Designing a minibinder against RimP

How does a small protein grip a surface where greasy side chains sit beside charges of both signs? That is the problem at this site on ribosome maturation factor RimP from Marispirochaeta. A helix presents leucine and tyrosine alongside aspartate and arginine, and a neighbouring strand adds polar groups. Covering the nonpolar parts is generally favourable, but polar groups stripped of water need new partners.

The target sequence: MADSSPDCMKEGTGISPELESTVDIIQGMGFSVVEAQCRPVKGSVQVVIYIYSSEGVSLDDCTKVYRTVMPRLEVALDSRDISLEISSPGISRNIKFFREFAIFTGRRIRVLTEDSSEWVQGDLIHADDDEIVLTVGDGERRYGRAEIVKAKISEG

The starting binder, 94 residues long: PSRREVVERLRRLVREFYEERGLSEDLLERLTEEFVEDIEEVARDAEDWEDFKNRYFEYNQRRGRGRINSMVQLYAKAEEELAEIIDELIEVRQ

The predicted pose of the binder on its target:
């Protein structure tokens, strides 16, 4: 199992526990949260949040989320010094956490499994805590959580 | 206002934004110039502030430039002044 690469699927949810209430707020605003992590940096707290919408994310969307979240983070993290980044994933994002598949249901994706040297591309039609289902050609392919080594959003 | 005057107002706004970070003078100047250059590039074809915002996001997405995190933060903190400067920059870019 060659999972030391930064492109490989990672364990965990990509959501820092300290940010769960913040994630709830963002979801209430109508966005999915692809990733939300915090860590201490030089006496401050760095927070990075990636938001997503199947209809697209604009600069206004990112800014509205920033304005809504920042004062709440000061309370939630008990810190005056927060470096907050709000962004959206790129067109060809590496999928890092299994939880992200549910967010991207309806998109075309590529997956690479442990027992294959070739990427499989298809429409992601189902995702839950244990497995995903792609349409590939005229059939369906099922992949369990442990089978997937790498995954990416596909253009097109 | 002249184009030079508008660009100088933009440069001052961006510089003040970065000064909060405690950067060396050389790095402060470099980041300021790069951000201003990206803003000017996007403004070249924009019709107004609303159009600029859409184009800036696309520019970042397609070219990997533009310092989108800095733009979100600057917009969040100084929207009125930024929007005014961008509208003026668009008007005088000729």
């Amino acid at each position: 199992m060659a999972d030391s690469s930064p492109d490989c699927m990672k364990e965990g949810t990509g959501i820092s526990p300290e940010l769960e209430s913040t994630v709830d707020i963002i979801q209430g605003m109508g966005f999915s949260v692809v990733e939300a992590q915090c860590r201490p940096v030089k006496g401050s707290v760095q927070v990075v949040i990636y938001i997503y919408s199947s209809e697209g994310v604009s600069l206004d969307d990112c800014t509205k989320v920033y304005r809504t979240v920042m004062p709440r983070l000061e309370v939630a993290l008990d810190s005056r010094d927060i470096s907050l980044e709000i962004s959206s994933p790129g067109i060809s994002r590496n999928i890092k956490f299994f939880r992200e598949f549910a967010i991207f249901t309806g998109r075309r994706i590529r997956v690479l499994t442990e027992d294959s040297s070739e990427w499989v591309q298809g429409d992601l039609i189902h995702a839950d805590d244990d497995e995903i289902v792609l349409t590939v050609g005229d059939g369906e392919r099922r992949y369990g959580r442990a089978e997937i080594v790498k995954a990416k959003i596909s253009e097109g | 206002p002249s184009r030079r005057e508008v660009v100088e107002r933009l440069r001052r706004l961006v510089r003040e934004f970065y000064e909060e970070r405690g950067l060396s003078e050389d790095l402060l100047e470099r980041l300021t110039e790069e951000f201003v250059e990206d803003i000017e590039e996007v403004a070249r074809d924009a019709e107004d502030w609303e159009d600029f915002k859409n184009r800036y996001f696309e520019y970042n997405q397609r070219r990997g430039r533009g310092r989108i995190n800095s733009m979100v933060q600057l917009y969040a903190k100084a929207e009125e002044e930024l929007a005014e400067i961008i509208d003026e920059l668009i008007e005088v870019r000729q």

Every structure and binding effect here is inferred by computation, and none is measured.

The binder approaches mainly with helices 3 and 4. We compare each variant with the working design, the best so far, which is initially the starting binder.

1. Do E50K, Q73L and E79A undermine what the working design does well? Yes, predicted binding is far worse, with no reliable placement of the binder. E50K replaces an acid near the target's D60, which looks helpful. But leucine cannot make Q73's hydrogen bond to the backbone of target L84, and alanine cannot keep E79's salt bridge to target R67. These losses may matter, though we cannot separate the three mutations.

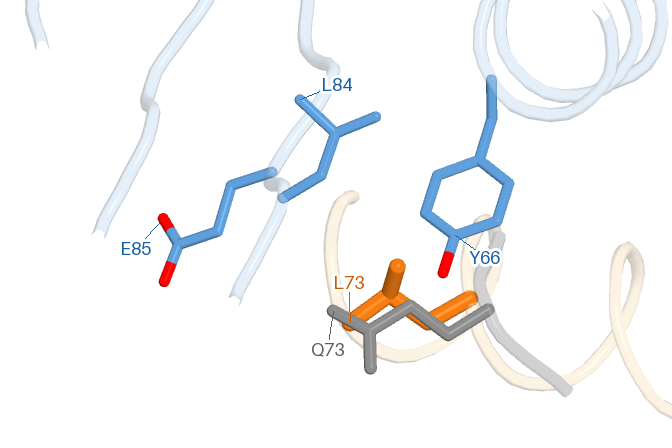
Q73L beside target Y66, L84 and E85, with the old side chain gray, the new one orange and target residues blue. Throughout, dashed lines are the polar contacts of just the one model drawn; only those that persist from model to model count as bonds in the text.

2. Do Q61Y, Q73L and Y75F sacrifice binding strength? Yes, the predicted loss is large, and the bound arrangement becomes uncertain. Binder Q61 only grazes the target's S88 to G90 loop, where tyrosine would add bulk. Phenylalanine keeps Y75's ring but lacks the hydroxyl for hydrogen bonding to target D60, and Q73L again removes a polar group. Any of these could contribute.

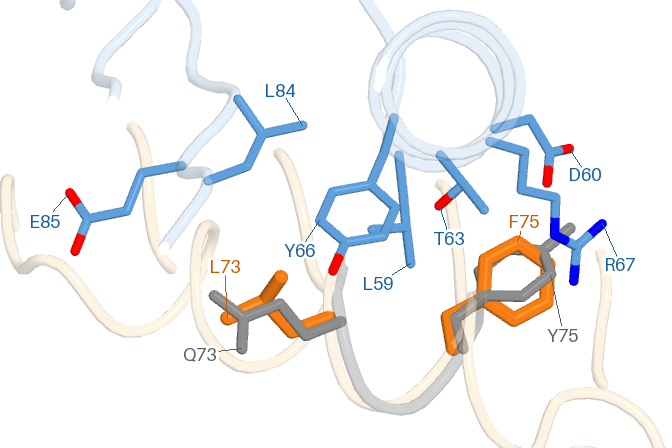
Y75F and Q73L with target residues including D60, T63, Y66 and L84.

3. How does the A76Q variant bind compared with the working design? It is predicted to bind far more weakly, with no convincing fit. A76, in binder helix 4, rests against target Y66 and R67, and its backbone hydrogen-bonds to R67. Glutamine has the same backbone, so the likely difficulty is a long polar side chain in a space suited to a methyl group.

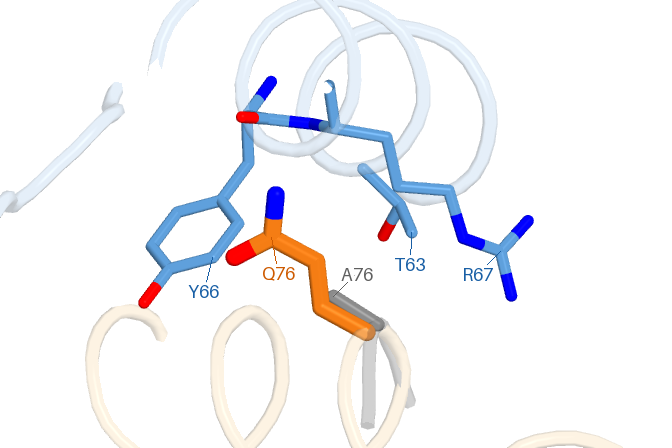
A76Q laid onto the earlier design's pose, beside target T63, Y66 and R67.

4. Do K53L, Y75F and E79Q undermine the working design? Yes, severely: the prediction no longer settles on a complex. Binder K53 forms a salt bridge with target D60, Y75 hydrogen-bonds to that same acid, and E79 pairs with target R67. The replacements can make neither salt bridge nor that hydrogen bond, plausibly leaving the target's charges poorly compensated.

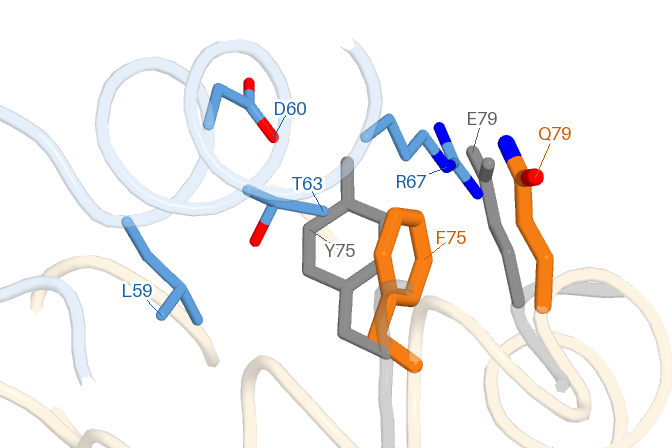
Y75F and E79Q laid onto the earlier design's pose, with target L59, D60, T63 and R67.

5. Do E50D, K53R and Q73G cost binding strength? Yes, computed binding is weaker. Arginine keeps the lysine's packing against target L59 and D60, along with the salt bridge, while binder D50 makes no lasting contact. Glycine gives up Q73's hydrogen bond to target L84 and only brushes Y66. That is the most visible loss and a reasonable suspect, although the mutation is not isolated.

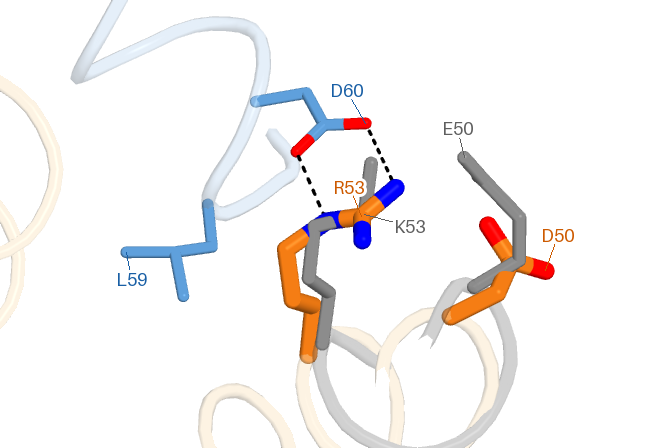
K53R and E50D beside target L59 and D60.

6. How does E50S compare with the working design? It is expected to bind about equally well. Serine removes a negative charge from binder helix 3, near target D60, and makes no persistent contact of its own. Apparently that repulsion costs little, perhaps because water screens it. The working design keeps E50.

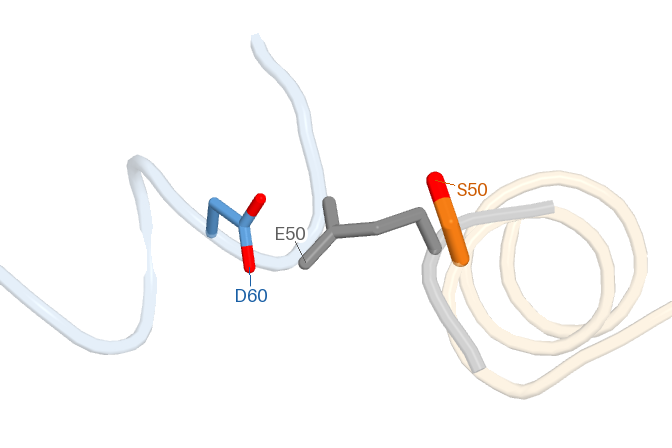
E50S shown with target D60.

7. Do K53L, Q61L and E79D undermine the existing interface? Yes, modelled binding falls sharply, and the binder's placement is uncertain. Leucine cannot replace K53's charge beside target D60, and Q61L removes an amide near the target loop. Aspartate keeps E79's charge but is one carbon shorter, so it may struggle to reach target R67. Their individual effects remain unresolved.

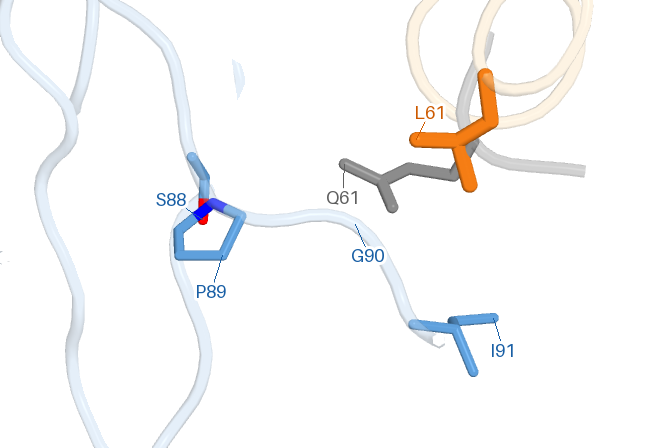
Q61L beside target S88, P89, G90 and I91.

8. Does V72H sacrifice binding strength? Yes, a great deal in the prediction, which offers no dependable bound structure. V72, in binder helix 4, nestles against target C62 and Y66. Histidine is larger and more polar, so it probably crowds this patch or buries ring nitrogens without partners.

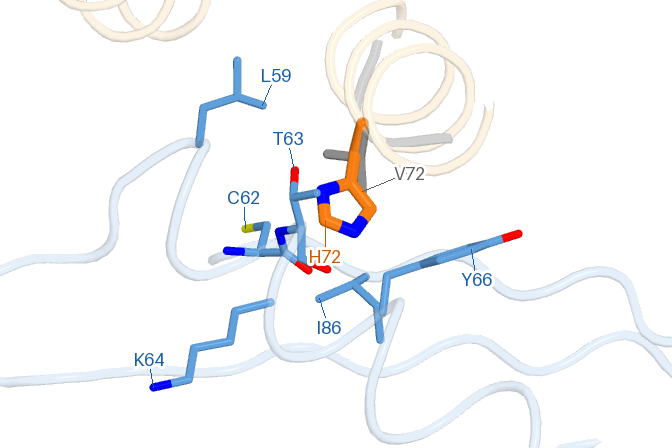
V72H laid onto the earlier design's pose, among target residues including L59, C62, T63 and Y66.

9. How well does a variant with K53R, V72T and Y75G bind? Far more weakly than the working design, by prediction, and with no clear docking position. Arginine retains the positive charge, but threonine brings a hydroxyl to valine's contact with target C62 and Y66. Glycine removes the whole side chain lying across target L59, D60 and T63. Poorer nonpolar packing is a plausible shared explanation.

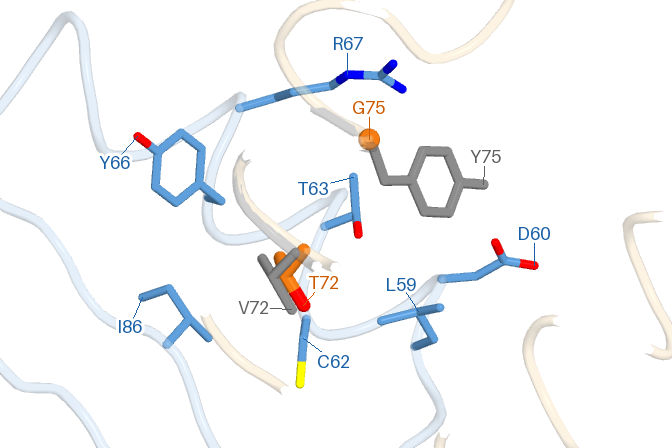
V72T and Y75G laid onto the earlier design's pose, with target residues including L59, D60, C62 and Y66.

10. Do V6A, R65G and N69K undermine the working design? No, they build on it, improving predicted binding. In binder helix 4, N69 hydrogen-bonds to target E85; lysine still lies against E85 but bonds to target S83 instead. A positive charge may suit that acidic neighbourhood. Binder positions 6, in helix 1, and 65, in a loop, make no sustained target contact before or after, yet could act indirectly. All three mutations enter the working design, with none individually credited.

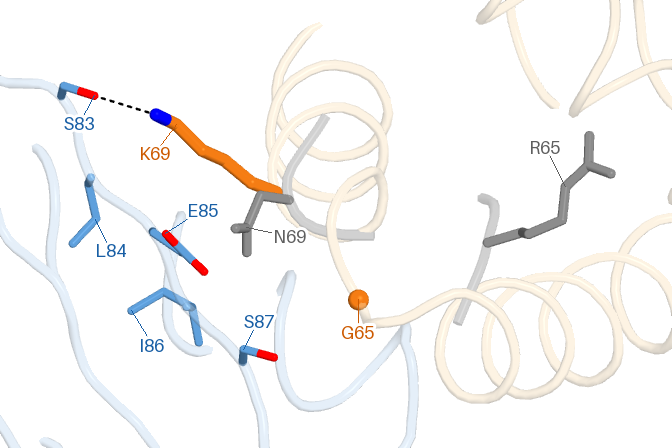
N69K and R65G with target residues S83 through S87.

11. Does Y75K give up binding strength? No, predicted strength is about preserved. Like tyrosine, lysine lies against target L59 and T63 and keeps the backbone hydrogen bond to R67. It also forms a salt bridge with target D60 and a hydrogen bond to T63, while binder E79 now sits near D60, possibly offsetting those gains. An aromatic ring thus seems dispensable if its replacement supplies both packing and a polar tip. The working design keeps Y75.

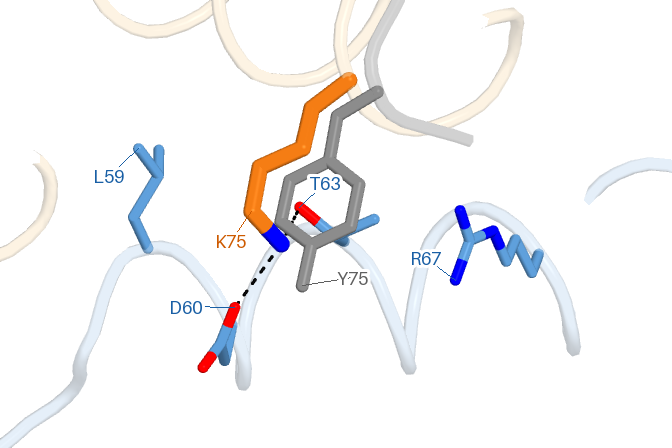
Y75K beside target L59, D60, T63 and R67.

12. How does K69P bind relative to the working design? It is predicted to bind more tightly. The hydrogen bond to target S83 disappears, and proline rests against target E85 and S87. Its compact ring may fit the strand well, and its restricted backbone may steady this early part of binder helix 4. Neither a charge nor a side-chain hydrogen bond appears necessary here. P69 is carried forward.

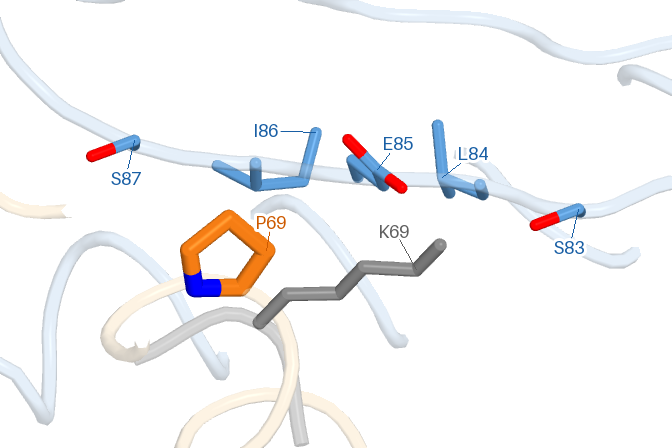
K69P with target residues S83 through S87.

13. Do P69M, Y75W and E79V undermine what the working design achieves? Yes, computed binding is much poorer, with no trustworthy complex. Methionine puts a flexible chain where proline meets the target strand. Tryptophan is bulkier than tyrosine and lacks its hydroxyl for target D60, while valine cannot form a salt bridge with target R67. We cannot assign the loss to any one of them.

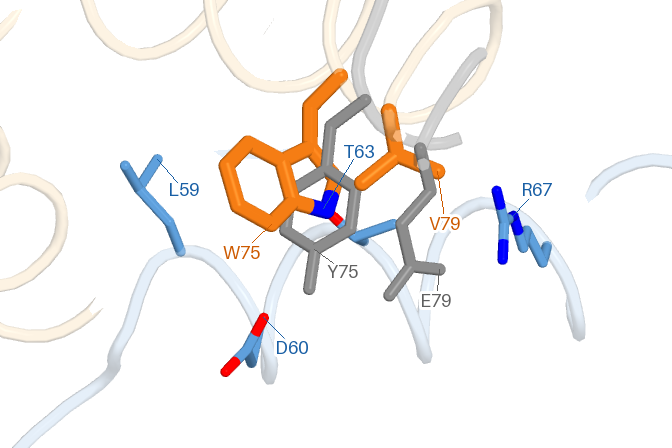
Y75W and E79V beside target L59, D60, T63 and R67.

14. Do K53H, V72T and A76L sacrifice strength? Yes, the predicted drop is large, and the binding geometry is unresolved. Histidine puts the salt bridge to target D60 at risk. Threonine adds polarity where valine now meets target C62, T63 and Y66, and leucine adds bulk where alanine touches Y66. Charge, polarity and crowding could each play a part.

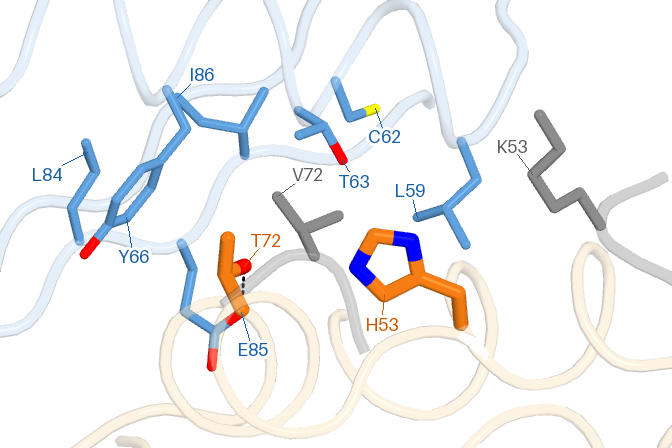
V72T and K53H with target residues including L59, C62, T63 and Y66.

15. How does K53H alone compare with the working design? It is expected to bind far more weakly, again without a reliable placement. Lysine, in binder helix 3, lies against target L59 and pairs its charge with D60. Histidine is shorter and mostly uncharged at neutral pH, so it probably cannot do both jobs. The working design keeps K53.

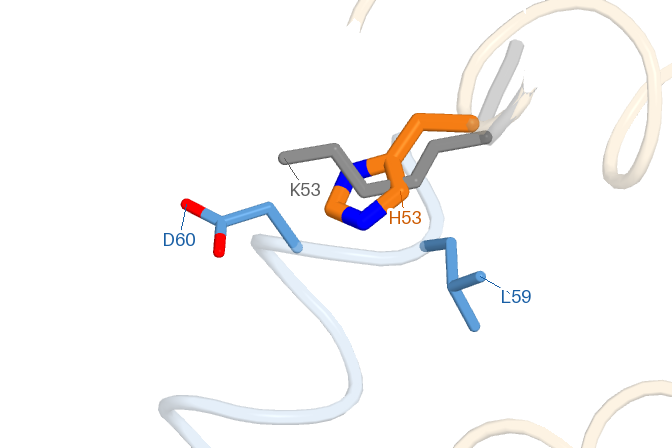
K53H beside target L59 and D60.

The best design overall carries V6A, R65G and N69P, and is predicted to bind far better than the start, with a confidently modelled interface.

Its sequence: PSRREAVERLRRLVREFYEERGLSEDLLERLTEEFVEDIEEVARDAEDWEDFKNRYFEYNQRRGGGRIPSMVQLYAKAEEELAEIIDELIEVRQ

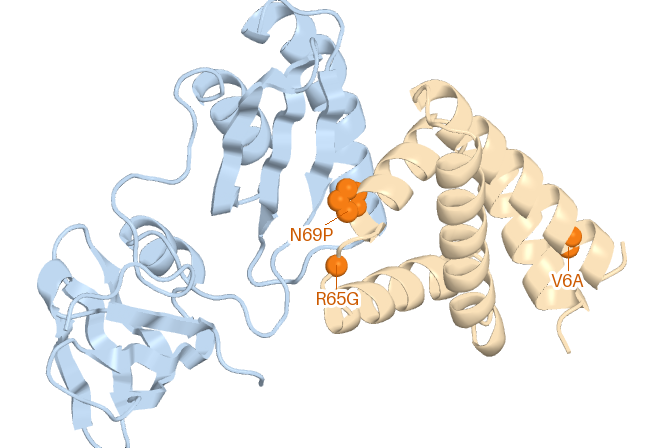
The whole final complex, with the target pale blue, the binder pale orange and side chains that differ from the start as orange spheres.

What, then, does this target want? The predictions favor compact nonpolar side chains against its helix, with partners for the flanking charges. The clearest evidence concerns binder positions 53, 72 and 76: a long, positive side chain beside target L59 and D60, a valine against C62, T63 and Y66, and a small alanine against Y66. At binder position 75, tyrosine and lysine serve about equally, each covering target L59 and T63 while offering D60 a polar partner. Against the target strand, proline is favored over lysine at binder position 69.

The final model also has binder F57 and M71 against target L59, binder I68 against target S87, and binder Q61 hydrogen-bonded to the target backbone at P89 and G90. Keeping Q73's amide for target L84 and E79's acid for target R67 looks prudent, though both are changed only alongside other mutations. Removing the binder's charge at position 50 brings no evident gain. Above all, the predictions favor avoiding histidine at binder position 53, larger polar side chains at 72 and 76, and combinations that strip the target's D60 and R67 of their partners.